# Antibody edits against a bacterial acetyltransferase

Target, a bacterial acetyltransferase (residues without a prefix): MFDRSIRYHCVKEGELVIGSHTHVGAGTHVCARQSVLIGDNVLIAEHVTIRDQDHIFGPGLVTARSGFATAPIVIGNNVWCGAKVTVTKGVSIGDNAVIGANSVVTKDIPSEVVAAGNPAAVIREITSSNP

Starting antibody Fv (heavy chain H:, light chain L:, each numbered sequentially): VH: QVQLQQSGADLVRPGASVKLSCTASGFTITDHLIHWVKQRPEQGLEWIGRIYPGLGFTKYAPKFQDKATLTADTSSNTAYLQLSSLTSEDTAVYYCGRDSLLSSWGQGTTLTVSS VL: DIVMTQSQKLMSTSVGDRVSITCKASQINLFMVAWYQQKPGQSPKPLIYLISFRATGVPDRFTGSGSGTDFTLTINNVQSDDLADYFCLQNSNGRLTFGAGTKLELK

Computed backbone of the complex, before any changes:
């Protein structure tokens, strides 16, 4: 039972897990150098970028030749990730969270909240169905 | 360097209230979850609740809903645990911890409630 | 409501042994699982996060594994410095629950 979008990028040592009944929209890039874990019943909209790596940079470094820093990404069960969201390395998004479109998620998002913005921040708790 | 520095040991009477503090250095608490955890000497760890200081959102374990109040002062980079109507069952070590999987822990505050 | 069960309360071992400490969850599909070491009089120290990733500074003789409901912390080549309590944690639903802990002692 495979409810799967096209695979994007997984470096051969990387781990990518996508749970059951999860949808990954068109034009979305999932780049797993170390680990990207996506739970069950997740809605990932179009043109989302999920990347568990950054190029290393600094004074005296040539960024393109300095390799990567990685940290694992977890997207919990029943998360809705809006269109054009960017999720950066090391982020954990808790179960039942909603990420507004065009957000840049650079820090952990708690379970059962709505978060949005660049950088993304918690807007409110989800305590009832949307109006 | 990320650190969570907790207030010192406290001895209080039954029926009183106490406010324990957890001050962060090396990061700003505004955009991080701060959890509080209770440990009695012979027992495991119990989650009390957590706060998201930037917006003041709290969540409590049911057992602590009427016992604990979590607050924060972002200007002093400090989170607080207030415990009310103290009894001997509140004698424990209390920890604060950062983020969803408690990547950093405070050193603990020993609270003794003596009748 | 998720219960984490560590059925082994006490384990005796010898230096150089391999030990496995288990933690069983009351539901499946947990990713947000971590392990901690606590020595007497000290705060817990992170060992493993997200099932299998070592926290900063943790020796590679500590490994984590698991899937479904079964999670394991394995200590290879046990050292005398590994005498401690070990416990698991989950946070899949924003409510933390801990295992009751497993005490590791040397014979």
């Amino acid at each position: 039972m495979f409810d799967r979008s096209i695979r994007y990028h997984c470096v051969k040592e990387g781990e990518l897990v996508i749970g059951s009944h999860t949808h990954v929209g068109a034009g979305t890039h999932v780049c797993a150098r170390q680990s990207v874990l996506i739970g069950d019943n997740v809605l990932i909209a179009e043109h989302v970028t999920i990347r568990d790596q950054d190029h290393i940079f600094g004074p005296g470094l040539v960024t393109a030749r300095s390799g990567f820093a990685t940290a694992p990404i977890v997207i919990g069960n029943n998360v809705w990730c809006g269109a054009k969201v960017t999720v950066t390395k090391g982020v954990s998004i808790g179960d039942n969270a909603v990420i507004g479109a065009n957000s840049v998620v650079t820090k952990d998002i708690p379970s059962e909240v709505v978060a949005a913005g660049n950088p993304a921040a918690v807007i409110r708790e989800i305590t009832s169905s949307n109006p | 360097q990320v650190q969570l520095q907790q207030s010192g040991a406290d001895l209080v009477r039954p029926g009183a209230s106490v406010k324990l503090s957890c001050t962060a250095s090396g990061f700003t608490i505004t955009d991080h979850l701060i959890h509080w955890v209770k440990q009695r000497p012979e027992q495991g760890l119990e989650w009390i609740g957590r706060i998201y200081p930037g917006l003041g959102f709290t969540k409590y374990a049911p057992k602590f809903q009427d016992k604990a109040t979590l607050t924060a002062d972002t200007s002093s980079n400090t989170a607080y645990l207030q415990l009310s109507s103290l009894t001997s069952e509140d004698t424990a070590v209390y920890y604060c911890g950062r983020d969803s999987l408690l990547s950093s822990w405070g050193q603990g505050t020993t609270l003794t409630v003596s009748s | 409501d998720i219960v984490m069960t560590q059925s082994q309360k006490l384990m005796s071992t010898s230096v150089g042994d391999r030990v496995s400490i288990t933690c069983k969850a009351s539901q499946i599909n947990l990713f947000m699982v971590a392990w901690y070491q606590q020595k007497p009089g000290q705060s817990p120290k992170p060992l493993i996060y997200l099932i299998s990733f070592r926290a900063t500074g943790v020796p590679d003789r500590f490994t984590g594994s698991g899937s479904g409901t079964d999670f394991t912390l394995t200590i290879n080549n046990v050292q005398s410095d590994d005498l401690a309590d070990y416990f698991c944690l989950q946070n899949s639903n924003g409510r933390l629950t801990f295992g009751a802990g497993t005490k590791l002692e040397l014979k």

All structures here are modeled, so every effect on binding is a prediction rather than a measurement.

## CDR-L2 and the heavy-chain loops

What does lysine in place of L:Ser52 do? The edit is predicted to be helpful. Serine has no steady contact with the target, whereas the longer, positive lysine forms a salt bridge with Glu15, the likely source of the gain. This candidate becomes the running best.

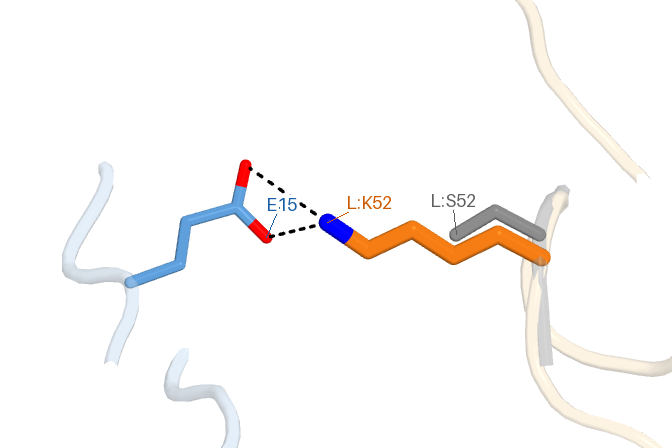
Lysine in place of L:Ser52 near Glu15, with the old side chain gray, the new one orange and the target blue. Only one of the repeated predictions is pictured each time, with dashes for its possible hydrogen bonds; a bond that most other predictions lack is treated as absent in the text.

How does a candidate fare with asparagine in place of H:Leu55, arginine in place of H:Phe57 and leucine in place of L:Gly94? The combination is predicted to be very damaging and is dropped. In the running best, H:Leu55 lies against Val122 and Ile123, H:Phe57 meets Val113, Val122 and Glu125, and L:Gly94 grazes Ser111. The candidate cannot be placed reliably on the target. Polar groups may suit the greasy patch poorly, but no single edit can be blamed.

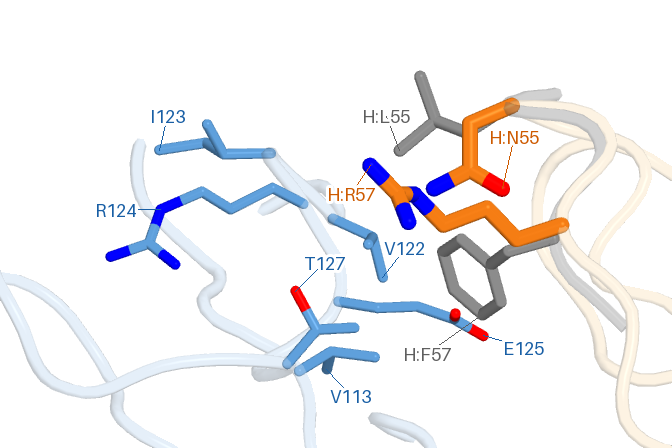
Arginine in place of H:Phe57 and asparagine in place of H:Leu55, with Val113, Val122, Ile123 and Glu125.

What about lysine in place of H:Leu33, in CDR-H1? This is predicted to be very harmful. Leucine rests on Pro110, while the lysine candidate has no dependable bound arrangement. A long, charged side chain probably fits badly against the nonpolar proline ring, and leucine stays.

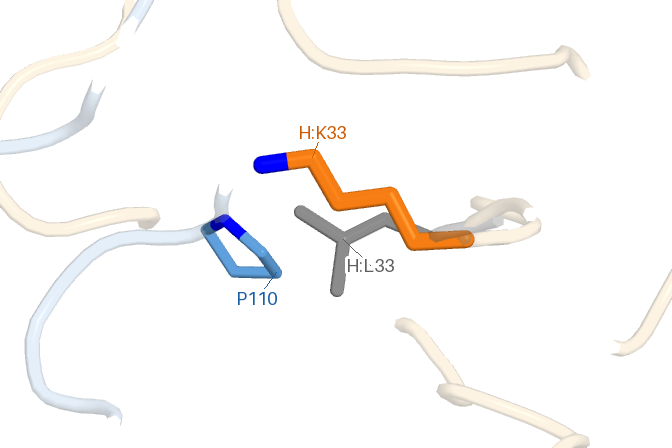
Lysine in place of H:Leu33, beside Pro110.

## CDR-L1 and CDR-H2

What follows from leucine in place of L:Phe31? It is predicted to be tolerated, with no clear gain. Phenylalanine covers Gly39 and Val74, and leucine keeps only Val74. A smaller hydrophobic group seems sufficient, but the running best is unchanged.

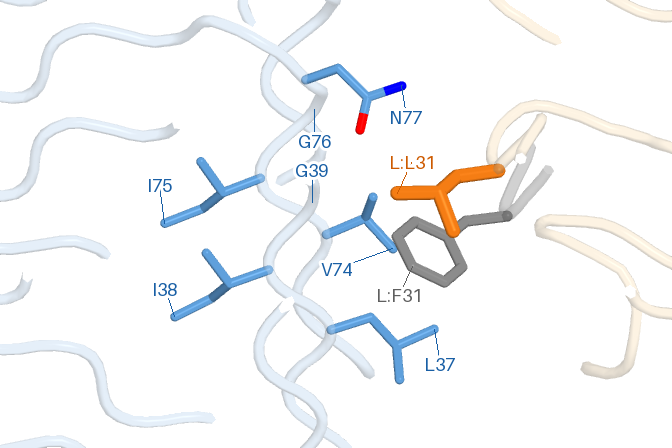
Leucine in place of L:Phe31, with Leu37, Gly39 and Val74.

How does proline in place of H:Leu55 compare? The edit is predicted to be harmless, though it is not adopted. Leucine's packing on Val122 and Ile123 shrinks to a glancing touch on Val122. Meanwhile H:Phe57 picks up Ile123 and L:Gly94 gains a backbone hydrogen bond to Ser111, which may compensate.

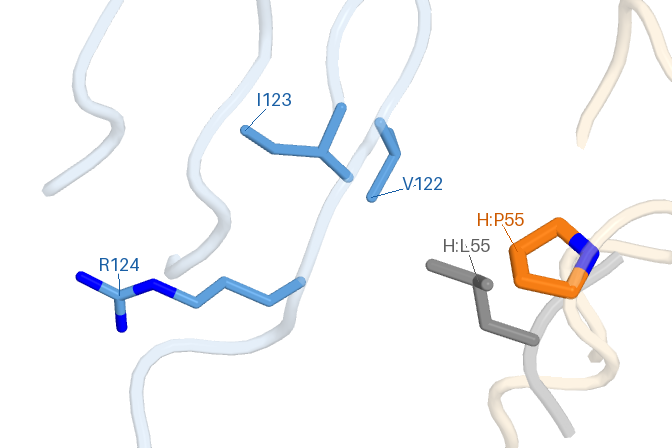
Proline in place of H:Leu55, with Val122, Ile123 and Arg124.

## CDR-H1 and Pro110

What is the effect of tyrosine in place of H:Leu33? It is predicted to be harmful, so leucine remains. Tyrosine keeps the Pro110 contact and adds a hydrogen bond to Glu125. Other contacts appear too, but H:Leu55 loses Val122 and L:Phe53 loses Gln34. The bulky ring may shift the antibody at a cost the new bond cannot repay.

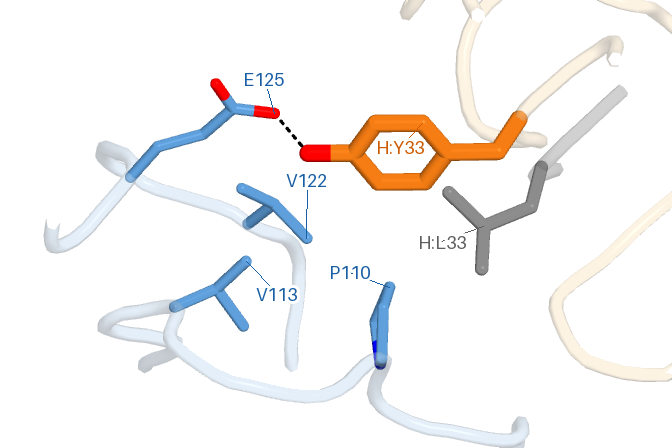
Tyrosine in place of H:Leu33, with Pro110, Val113, Val122 and Glu125.

And valine in place of H:Leu33? This edit is predicted to be highly advantageous and enters the running best. Valine sits on Pro110 just as leucine does, so the visible gains lie elsewhere. H:Asp31 now packs against Lys107, and L:Asn93 forms hydrogen bonds with Asp95 and Asn96. Taken with the lysine and tyrosine results, this suggests that a compact nonpolar side chain lets the surrounding loops settle closer.

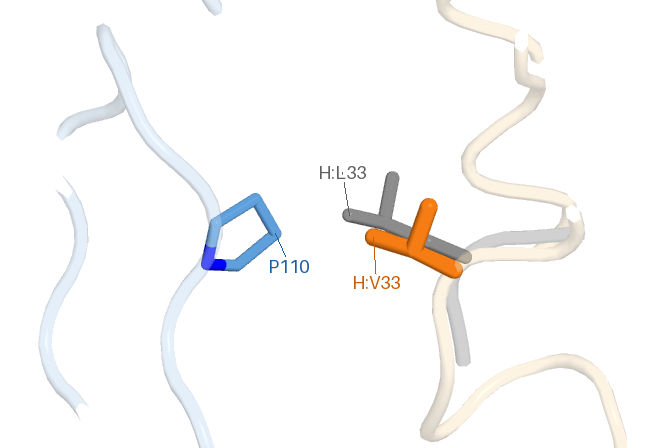
Valine in place of H:Leu33, beside Pro110.

## CDR-L1, CDR-L3 and CDR-H2

What happens with tyrosine in place of L:Phe31? Predicted to be very damaging, the edit is left behind. Phenylalanine now lies among Val17, Leu37 and Val74, of which tyrosine retains only Leu37. L:Met32 gains Ser92, but H:Tyr52 loses Pro110 and L:Asn93 loses its bonds to Asp95 and Asn96. The added hydroxyl probably suits this hydrophobic surface poorly and disturbs the wider fit.

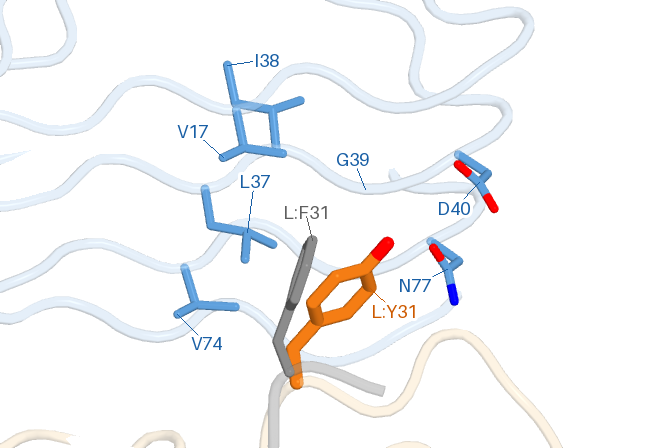
Tyrosine in place of L:Phe31, with Val17, Leu37, Gly39 and Val74.

What comes of leucine in place of H:Arg50, glutamate in place of H:Tyr52 and phenylalanine in place of L:Asn93? Together they are predicted to be very harmful, and none is kept. The salt bridge from H:Arg50 to Glu125 disappears, and position H:52 holds Pro110 but loses Val122. Phenylalanine at L:93 still touches Asp95, without asparagine's hydrogen bonds to Asp95, Asn96 and Glu112. Any of these losses could contribute.

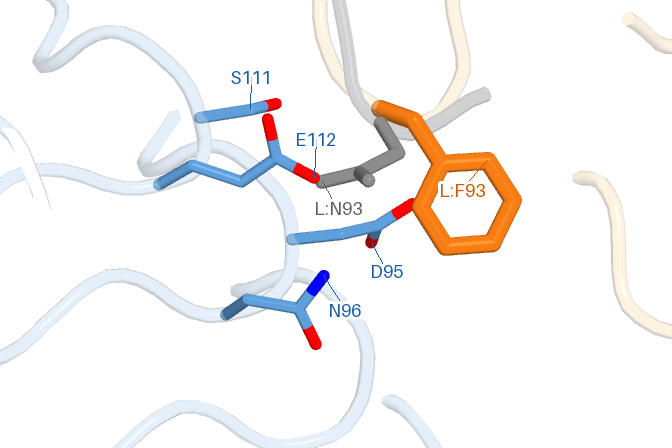
Phenylalanine in place of L:Asn93, with Asp95, Asn96, Ser111 and Glu112.

How do alanine in place of H:Gly54, lysine in place of H:Leu55 and asparagine in place of L:Met32 perform together? The set is predicted to be advantageous, and all three edits join the running best. Position H:54 has no steady contact either way. Lysine preserves the packing on Val122 and Ile123, presumably through its hydrocarbon stem, while asparagine only brushes Val74, where methionine packs. L:Leu30 gains Gly39, and L:Asn29 loses its hydrogen bond to Asp40. These contacts neither explain the gain clearly nor single out an edit.

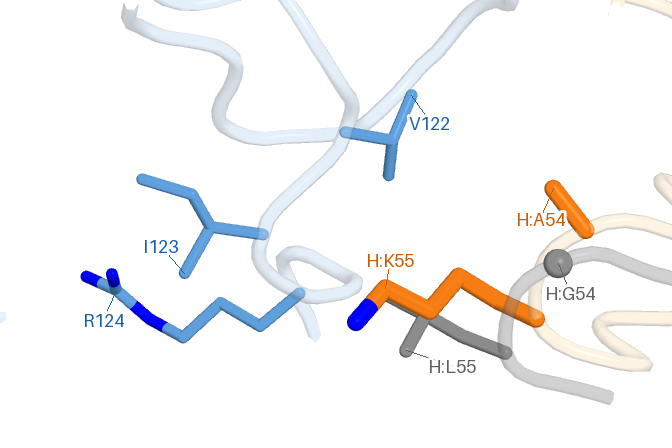
Lysine in place of H:Leu55 and alanine in place of H:Gly54, with Val122, Ile123 and Arg124.

What about lysine in place of H:Arg50, proline in place of H:Lys55 and aspartate in place of H:Phe57? This trio is predicted to be severely damaging and is discarded. Beforehand, H:Arg50 only skims Ser111, H:Lys55 lies on Val122 and Ile123, and H:Phe57 spans Val122, Arg124 and Glu125. Afterward, no trustworthy binding position emerges. Proline is tolerated in an earlier candidate, so trading the ring for a negative charge near Glu125 is a plausible but unproven cause.

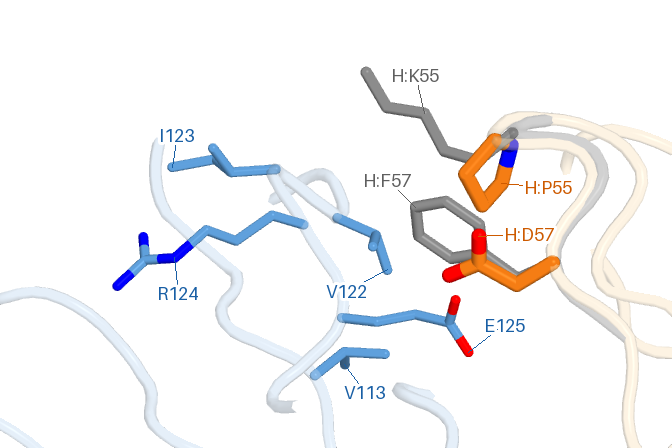
Aspartate in place of H:Phe57 and proline in place of H:Lys55, overlaid on the running best's pose with Val122, Ile123, Arg124 and Glu125.

## CDR-L1 and CDR-H2 revisited

What does glycine in place of L:Phe31 do? It is predicted to be harmful, and phenylalanine stays. The ring covers Val17, Leu37, Ile38 and Gly39, whereas glycine makes no lasting contact. Since leucine is tolerated earlier, the likely need is nonpolar bulk, aromatic or otherwise.

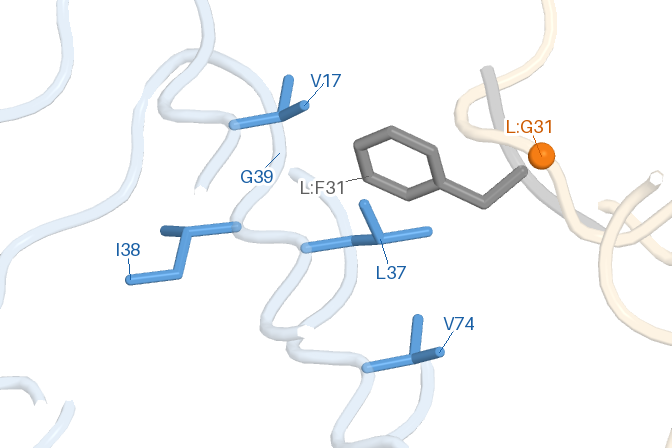
Glycine in place of L:Phe31, with Val17, Leu37, Ile38 and Gly39.

And glycine in place of H:Lys55? This edit is predicted to be damaging, so lysine remains. The position loses Val122 and Ile123, and L:Asn93 loses Asp95, although H:Phe57 takes up Ile123 and H:Arg50 regains Glu125. Proline also gives up most of this packing without a predicted penalty, so glycine's flexibility may be part of the cost.

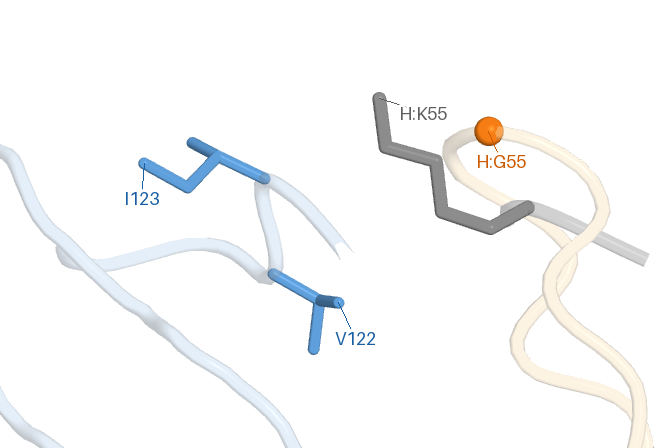
Glycine in place of H:Lys55, with Val122 and Ile123.

What results from leucine in place of H:Lys55, asparagine in place of L:Phe31 and arginine in place of L:Asn32? The combination is predicted to be harmful and is not carried forward. Where L:Asn32 just grazes Val74, arginine forms a salt bridge with Asp95 and hydrogen bonds to Ser92 and the Ile93 backbone. However, position L:31 loses its hydrophobic contacts, H:55 loses Ile123, and H:Phe57 loses Val122. The lost packing may outweigh the polar gains, though arginine's own effect is unknown.

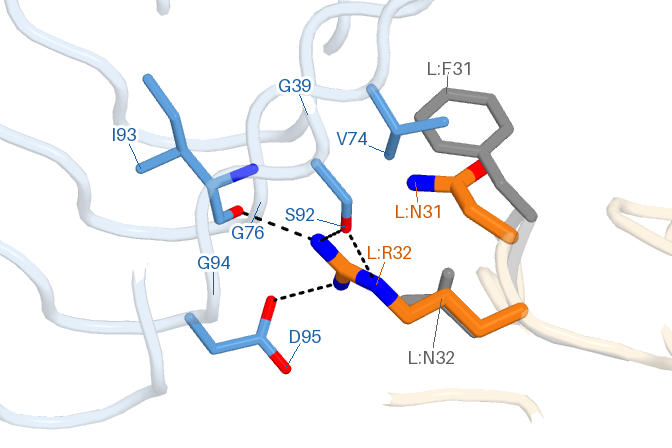
Asparagine in place of L:Phe31 and arginine in place of L:Asn32, with Gly39, Val74, Ser92, Ile93 and Asp95.

How does arginine in place of H:Lys59 fare? The swap is predicted to be damaging, and lysine is retained. Both residues form a salt bridge with Glu112. Elsewhere, L:Asn29 regains Asp40 while L:Leu30 loses Gly39. These small shifts offer no clear explanation.

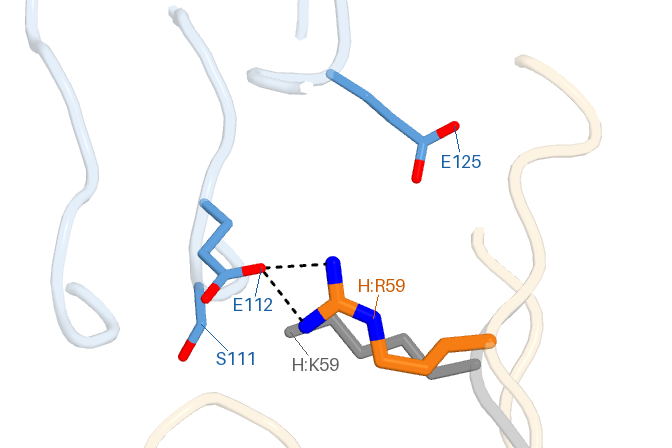
Arginine in place of H:Lys59, with Ser111, Glu112 and Glu125.

## What the target wants

The best design carries H:Val33, H:Ala54, H:Lys55, L:Asn32 and L:Lys52. It is predicted to bind far better than the starting antibody, with a confidently modeled interface.

Its sequence: VH: QVQLQQSGADLVRPGASVKLSCTASGFTITDHVIHWVKQRPEQGLEWIGRIYPAKGFTKYAPKFQDKATLTADTSSNTAYLQLSSLTSEDTAVYYCGRDSLLSSWGQGTTLTVSS VL: DIVMTQSQKLMSTSVGDRVSITCKASQINLFNVAWYQQKPGQSPKPLIYLIKFRATGVPDRFTGSGSGTDFTLTINNVQSDDLADYFCLQNSNGRLTFGAGTKLELK

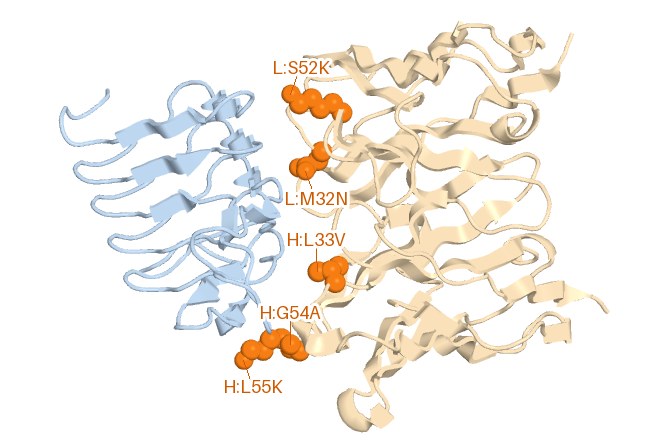
The whole final complex, with the target pale blue, the binder pale orange and side chains that differ from the start as orange spheres.

The predictions favor covering the target's hydrophobic strands. L:31 needs a nonpolar side chain, phenylalanine or leucine, over the patch around Leu37 and Val74. H:Tyr52, H:Lys55 and H:Phe57 gather around Val122, though the two aromatics are changed only alongside other edits. At H:33, near Pro110, compact valine is strongly preferred. L:Tyr49, L:Leu50 and L:Phe53 cover Pro72 and remain untested.

Among polar contacts, the predictions favor lysine at L:52 for Glu15 and at H:59 for Glu112. The best design also pairs H:Asp31 with Lys107 and bonds L:Asn93 to Asp95, Asn96 and Glu112. H:Asp99 still sits near the like-charged Asp108, a possible weakness that no candidate probes.

The modeled results argue against lysine or tyrosine at H:33, tyrosine or glycine at L:31, glycine at H:55 and arginine at H:59. They also advise caution with charged replacements for the CDR-H2 aromatics, and with new polar bonds that come at the expense of existing packing.